The target is large ribosomal subunit protein eL19: MKLSTQKRLAAGVMKVGTSRVWIDPQFEDEVSLAITREDIRRLVDEGAIQKRQKLGVSRGRARYILKQKRKGQRKGPGRKKGKHTANLSKKDRWMMKIRPMRRELTRLRGEGRITRSVYRDLYLKAKGNAFRNTAHLRTYIKEHKLEAKKKR

The starting design is a 90-residue, three-helix minibinder: DELEEIIEEYLEDALFDLDFAEEALEEAMEEFPPEVVEDFVEEFQRLVREFVRLVERLERDEDFEEIMREVEELGEDLFKYMQRLQELLQ

Structure prediction before any mutation:
């Protein structure tokens, strides 16, 4: 059901961008019947249409700082090697295990081979130390038939 | 120096968790009314602010032992937050 007209009208009534308009999925039929700004105001008053919150807190500068500090730790330009493995604590060794699994999960989701829901579940399981390595993760995915079905 | 590198690793880990949490929270914000997710949004904002504060303290070469302790706390808070958020989405 397309509600783009109702979203645009609601954005105007609430004075926000259309991306900030939330329409209750359980009220879509009722919202689809709205024609006037008065109809939309009533739906807003009822709570069937609301403003979404903004997440609004940036971490971009912090990300840049961390990236720059990591660059400052290496010797010579253009060379990238894992020089930290010789001196890692137990926690650092665990982190070295988790990063390849995170990359694999991101890849599988980006290729559409697992759904977002499966991705979230596996991310948290990996964080909880459920898998020994990426090979174990891949085997787990096959054994539990977690791959998204392709169109035939 | 070694402690500083360990702190950087943990903060990078926290950054991945924040990216994961933001994505999951955006899904929840689309599916649920704003009032249902209000506390999740506020906690996410708090966690981001704490993360930023710790990175800035690290940049200023502040007390690395204190930063490390607080970074570990942040990691624990993030894991619990992500678990609660996943429970909402199930």

The site is long and basic. The binder's first helix faces a row of target arginines and lysines and the patch around Tyr123, which its third helix also reaches. Its second helix follows the target loop around Leu55 and the helix beyond. All structures and changes in binding here are computed, not measured. Each variant is compared with the baseline, the best design so far.

We begin with isoleucine in place of Val48, which touches target Val57, and arginine in place of Leu89, which lies against target Arg120. Carrying both, the binder is predicted to bind worse than the baseline. Ile48 keeps its contact, but Arg89 brings a positive charge near Arg120, and binder Gln86 loses its hydrogen bond there. Repulsion is a plausible cause.

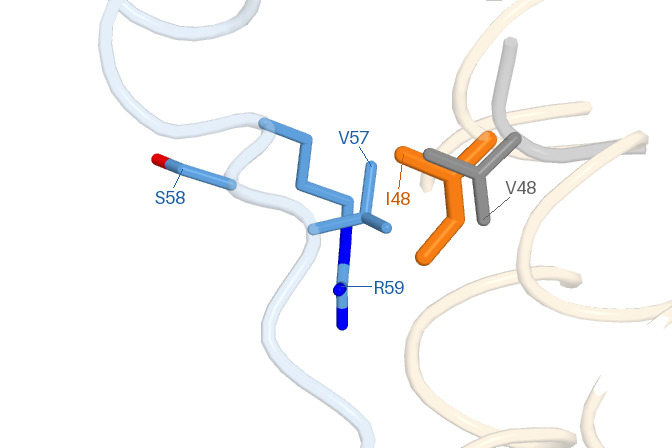
Isoleucine in place of Val48 near target Val57, Ser58 and Arg59, with the old side chain gray, the new one orange and target residues blue. Dashes in these pictures mark polar contacts in a single prediction; the text counts only contacts that most of the models share.

Next come lysine in place of Leu89 and asparagine in place of Gln45, which hydrogen-bonds to the target backbone at Lys54 and Leu55. Predicted binding deteriorates. Lys89 again sets like charges together, while the shorter Asn45 touches target Val57 but makes neither backbone bond. Either could be responsible.

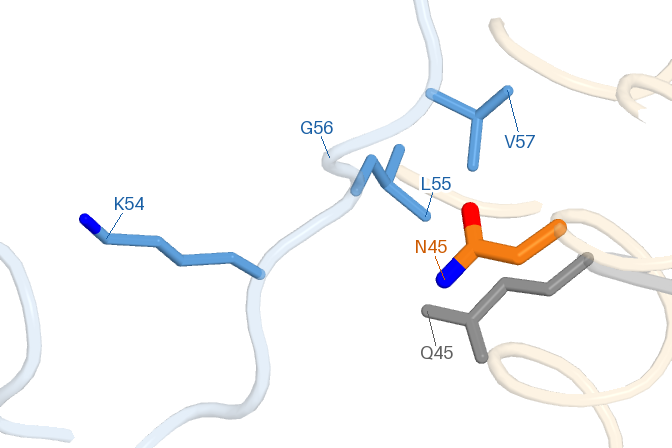
Asparagine in place of Gln45, with target residues Lys54 to Val57.

Another variant has methionine in place of Glu12, phenylalanine in place of Leu15 and alanine in place of Pro33. On the target, Glu12 pairs with Arg70 and Arg99, Leu15 rests on Arg59 and Arg63, and Pro33 meets Trp22. Once these substitutions are made, the modelled interaction is preserved, and the baseline stays. Phe15 and Ala33 keep the same partners. Met12 trades its salt bridges for packing against target Leu66 and Arg70, which may compensate.

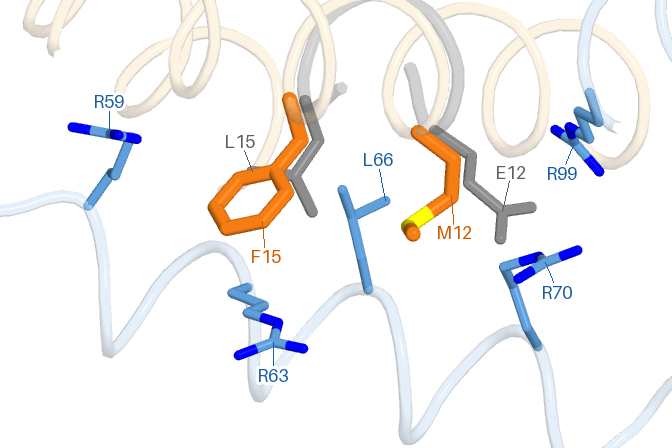
Methionine in place of Glu12 and phenylalanine in place of Leu15, with target Arg59, Arg63, Leu66, Arg70 and Arg99.

Now take methionine in place of Tyr10, arginine in place of Glu26 and asparagine in place of Val52. The old residues touch target Lys91 and Met95, Leu55, and Arg59, respectively. We'd expect this variant to bind more strongly, and it becomes the baseline. Met10 and Arg26 retain those contacts, while Asn52 gains a hydrogen bond to the backbone of target Ser58. That bond is an attractive explanation, though no substitution is tested alone.

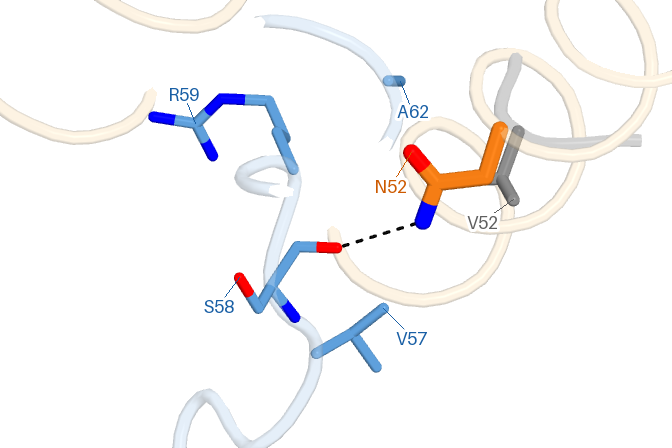
Asparagine in place of Val52, with target Val57, Ser58, Arg59 and Ala62.

On that background comes arginine in place of Glu38, which touches target Gln53, with glycine in place of Val48, which touches target Val57 and Arg59. There is reason to expect binding to be neither stronger nor weaker, so neither is kept. Arg38 still meets Gln53, and Gly48 only grazes Val57. Apparently the binder can spare the valine's packing.

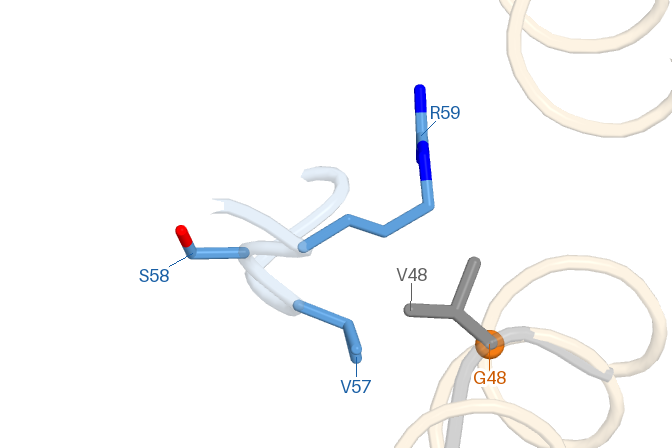
Glycine in place of Val48, with target Val57, Ser58 and Arg59.

Arginine in place of Leu11, which sits against target Leu66, is paired with aspartate in place of Glu38, beside target Gln53. These may render the binder less potent in the prediction. Both contacts persist, so they offer little explanation. I suspect that a positive charge is poorly suited to a leucine on an already basic helix.

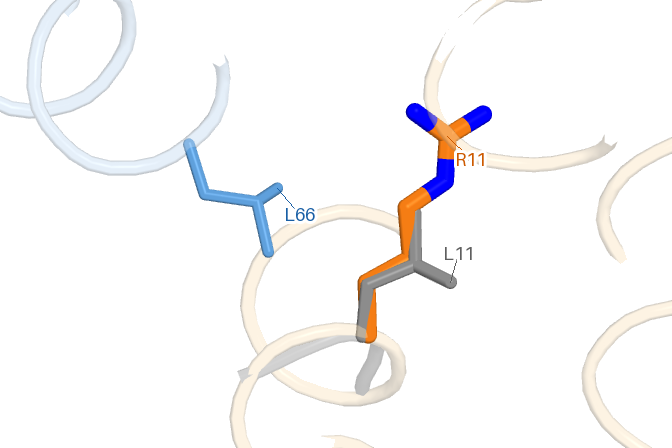
Arginine in place of Leu11, with target Leu66.

Methionine in place of Glu8 and serine in place of Asp13 alter residues that form salt bridges, the former with target Lys69, the latter with target Arg102 and Lys127. With these, the binder is predicted to bind worse. Met8 lies along Lys69 and Arg70, and Ser13 touches Met95 and hydrogen-bonds to Arg102. Binder Asp17 picks up a bridge to Arg102, but that probably cannot offset losing two acids.

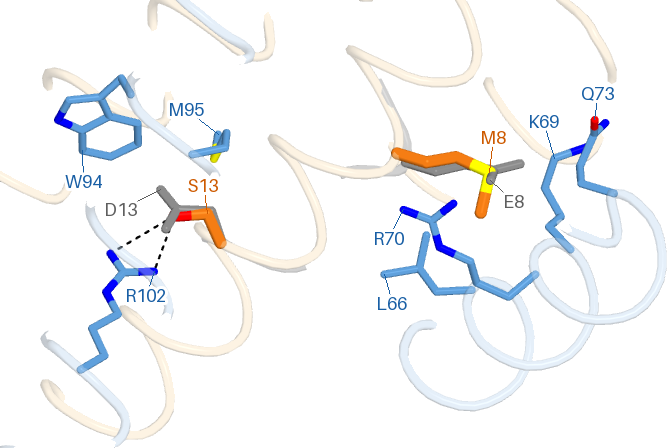
Methionine in place of Glu8 and serine in place of Asp13, with target residues including Lys69, Arg70, Met95 and Arg102.

Then we have isoleucine in place of Leu3, which touches target Leu88, and valine in place of Met10, which touches target Lys91 and Met95. Computed binding falls below the baseline's. Ile3 has no consistent partner and Val10 merely brushes Lys91. These β-branched side chains seem to lack the reach, and they also favor helices less.

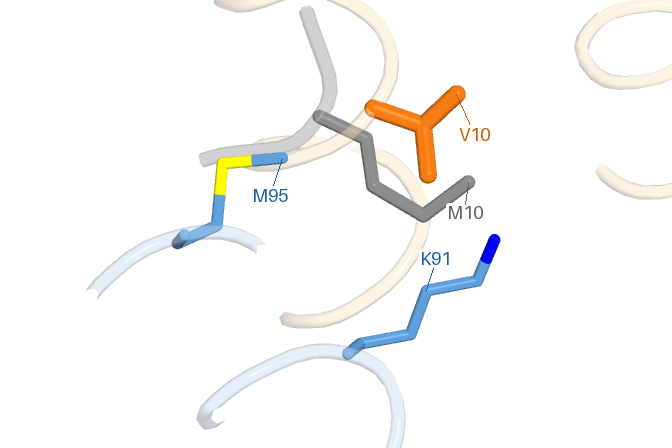
Valine in place of Met10, with target Lys91 and Met95.

Valine in place of Arg26, tyrosine in place of Gln45 and aspartate in place of Arg60 arrive together. Arg26 leans on target Leu55, Gln45 bonds to the loop backbone there, and Arg60 has no lasting contact. The predicted interaction is undermined. Tyr45 actually extends the backbone bonding to target Gly56, and Asp60 stays clear. However, Val26 hardly reaches Leu55, and binder Glu22, Leu25 and Val41 all lose it, suggesting that disrupted packing outweighs the extra bond.

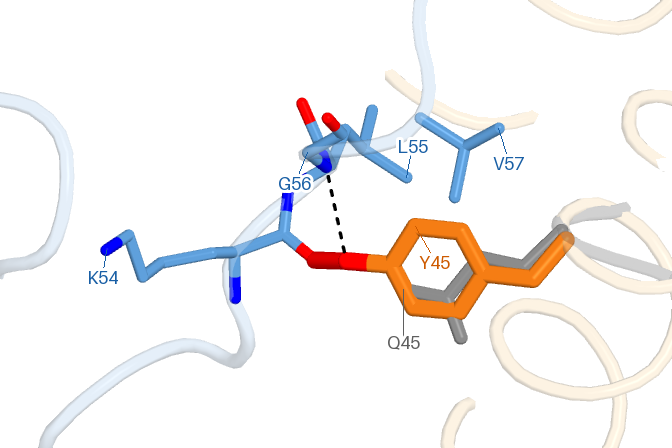
Tyrosine in place of Gln45, with target residues Lys54 to Val57.

Consider glutamine in place of Phe20 and aspartate in place of Glu23. Phe20 nestles among target Tyr119, Arg120, Tyr123 and Leu124, while Glu23 pairs with target Arg109. We'd expect weaker binding from this variant. Gln20 hydrogen-bonds to Tyr119 and touches Tyr123 but covers less of the patch. Asp23 loses the salt bridge despite keeping the charge, presumably because it is too short.

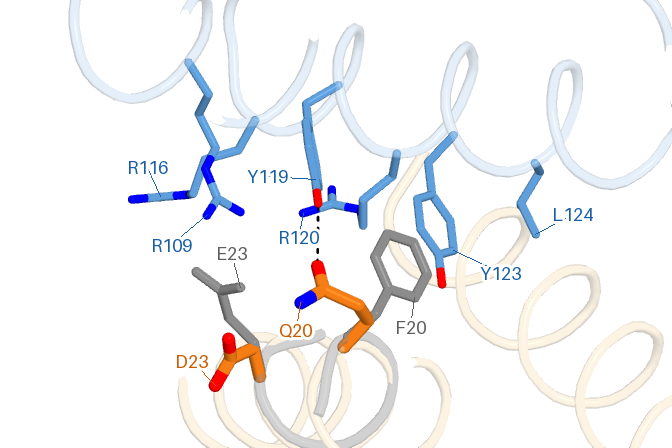
Glutamine in place of Phe20 and aspartate in place of Glu23, with target Arg109, Arg116, Tyr119, Arg120, Tyr123 and Leu124.

Glutamate in place of Asp17 comes with asparagine in place of Glu23. Asp17 hydrogen-bonds to target Tyr123 and pairs with Lys127, and Glu23 bridges to target Arg109. There is reason to expect far weaker binding. The binder shifts position, leaving Glu17 against target Trp94 and Asn23 without a stable partner. The original acids may together fix the first helix's register.

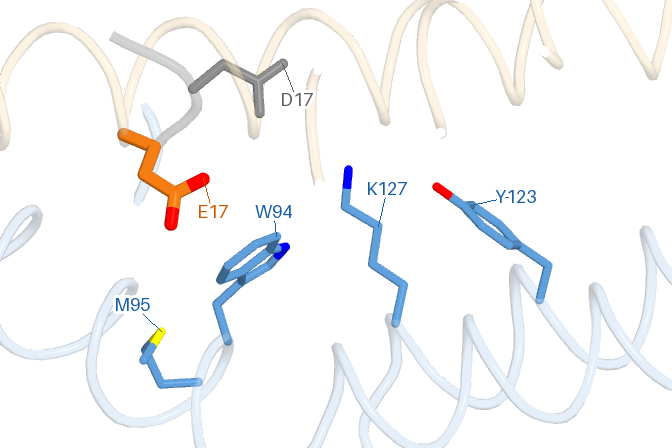
Glutamate in place of Asp17, with target Trp94, Met95, Tyr123 and Lys127.

Glutamine in place of Asp61, a loop residue with no regular target contact, accompanies phenylalanine in place of Leu89, beside target Arg120. In the model, these leave the binder about equally potent, and the baseline stands. Gln61 remains uninvolved, while Phe89 rests on Arg120. Tolerance of a large neutral group suggests that arginine and lysine were troublesome here for their charge.

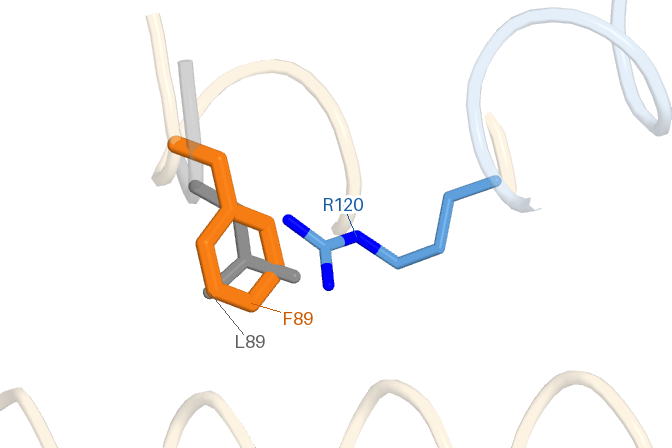
Phenylalanine in place of Leu89, with target Arg120.

Threonine in place of Glu30 is combined with isoleucine in place of Val55. Glu30 makes a backbone hydrogen bond with target Trp22 and a salt bridge with Arg52, and Val55 meets target Ala62, Ile65 and Leu66. This binder is predicted to bind like the baseline, which is retained. Thr30 keeps the backbone bond and hydrogen-bonds to Arg52, and Ile55 covers the same patch, so both look like adequate stand-ins.

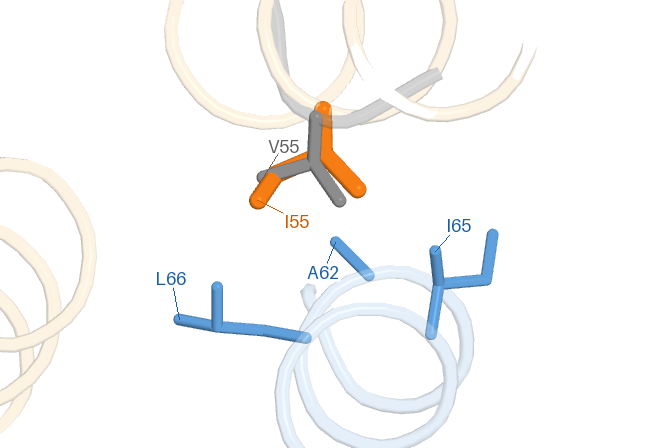
Isoleucine in place of Val55, with target Ala62, Ile65 and Leu66.

Histidine in place of Asp1, which skims target Arg79, joins alanine in place of Glu59, which pairs with target Arg61 and touches Ile65. Predicted binding holds steady, and neither is adopted. His1 makes no persistent contact and Ala59 scarcely meets Ile65. The lost salt bridge seems dispensable, perhaps because binder Glu56 now contacts Arg61.

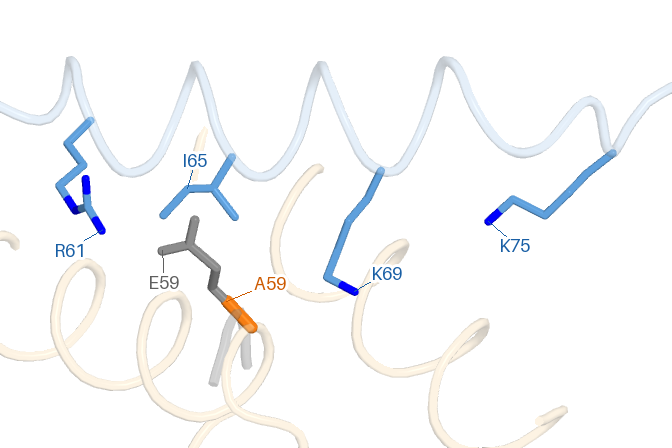
Alanine in place of Glu59, with target Arg61, Ile65, Lys69 and Lys75.

Aspartate in place of Glu30, the partner of target Trp22 and Arg52, goes with phenylalanine in place of Met68, which touches target Lys91. Once both are made, the modelled interaction is strengthened, giving a new baseline. Both keep their predecessors' contacts, and binder Glu8 gains a hydrogen bond to target Gln73. An aromatic face may suit the lysine's hydrocarbon stem, but the contacts do not settle the cause.

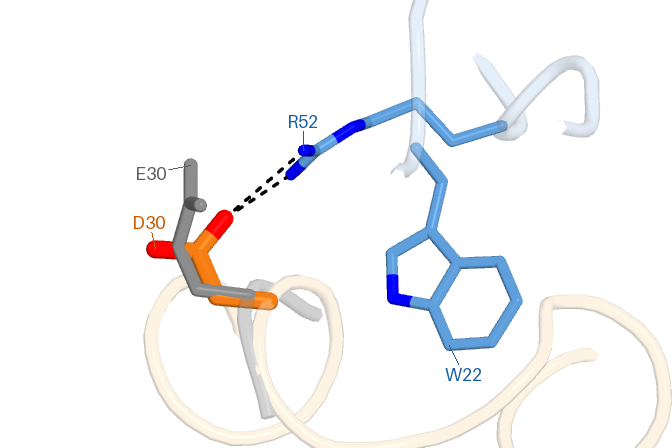
Aspartate in place of Glu30, with target Trp22 and Arg52.

That variant is the best overall, carrying Met10, Arg26, Asp30, Asn52 and Phe68, and is predicted to bind better than the starting design: DELEEIIEEMLEDALFDLDFAEEALREAMDEFPPEVVEDFVEEFQRLVREFNRLVERLERDEDFEEIFREVEELGEDLFKYMQRLQELLQ

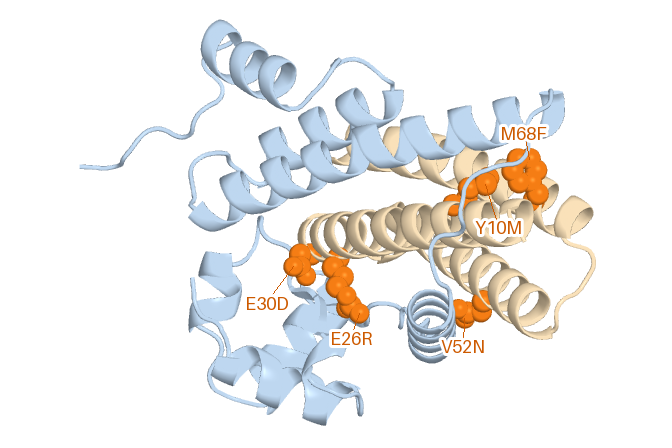
The final complex, with the target pale blue, the binder pale orange and side chains that differ from the start as orange spheres.

Allowing that substitutions always came in groups, the predictions favor a binder with precisely placed acids on its first helix: Asp13 for target Arg102 and Lys127, Asp17 for Tyr123 and Lys127, and Glu23 for Arg109. Length appears to matter alongside charge, whereas the binder's salt bridges at positions 12, 30 and 59 look negotiable.

They also favor nonpolar packing, with binder Phe20 in the target's Tyr123 patch, Leu11 on Leu66, and Met10 and Phe68 against Lys91. At the target loop, they prefer a long side chain at binder position 26 to help enclose Leu55, with the amides of Gln45 and Asn52 bonding to exposed backbone. They argue against positive charge at binder positions 11 and 89, short branched residues at 10 and 26, and changing Asp17 and Glu23 together.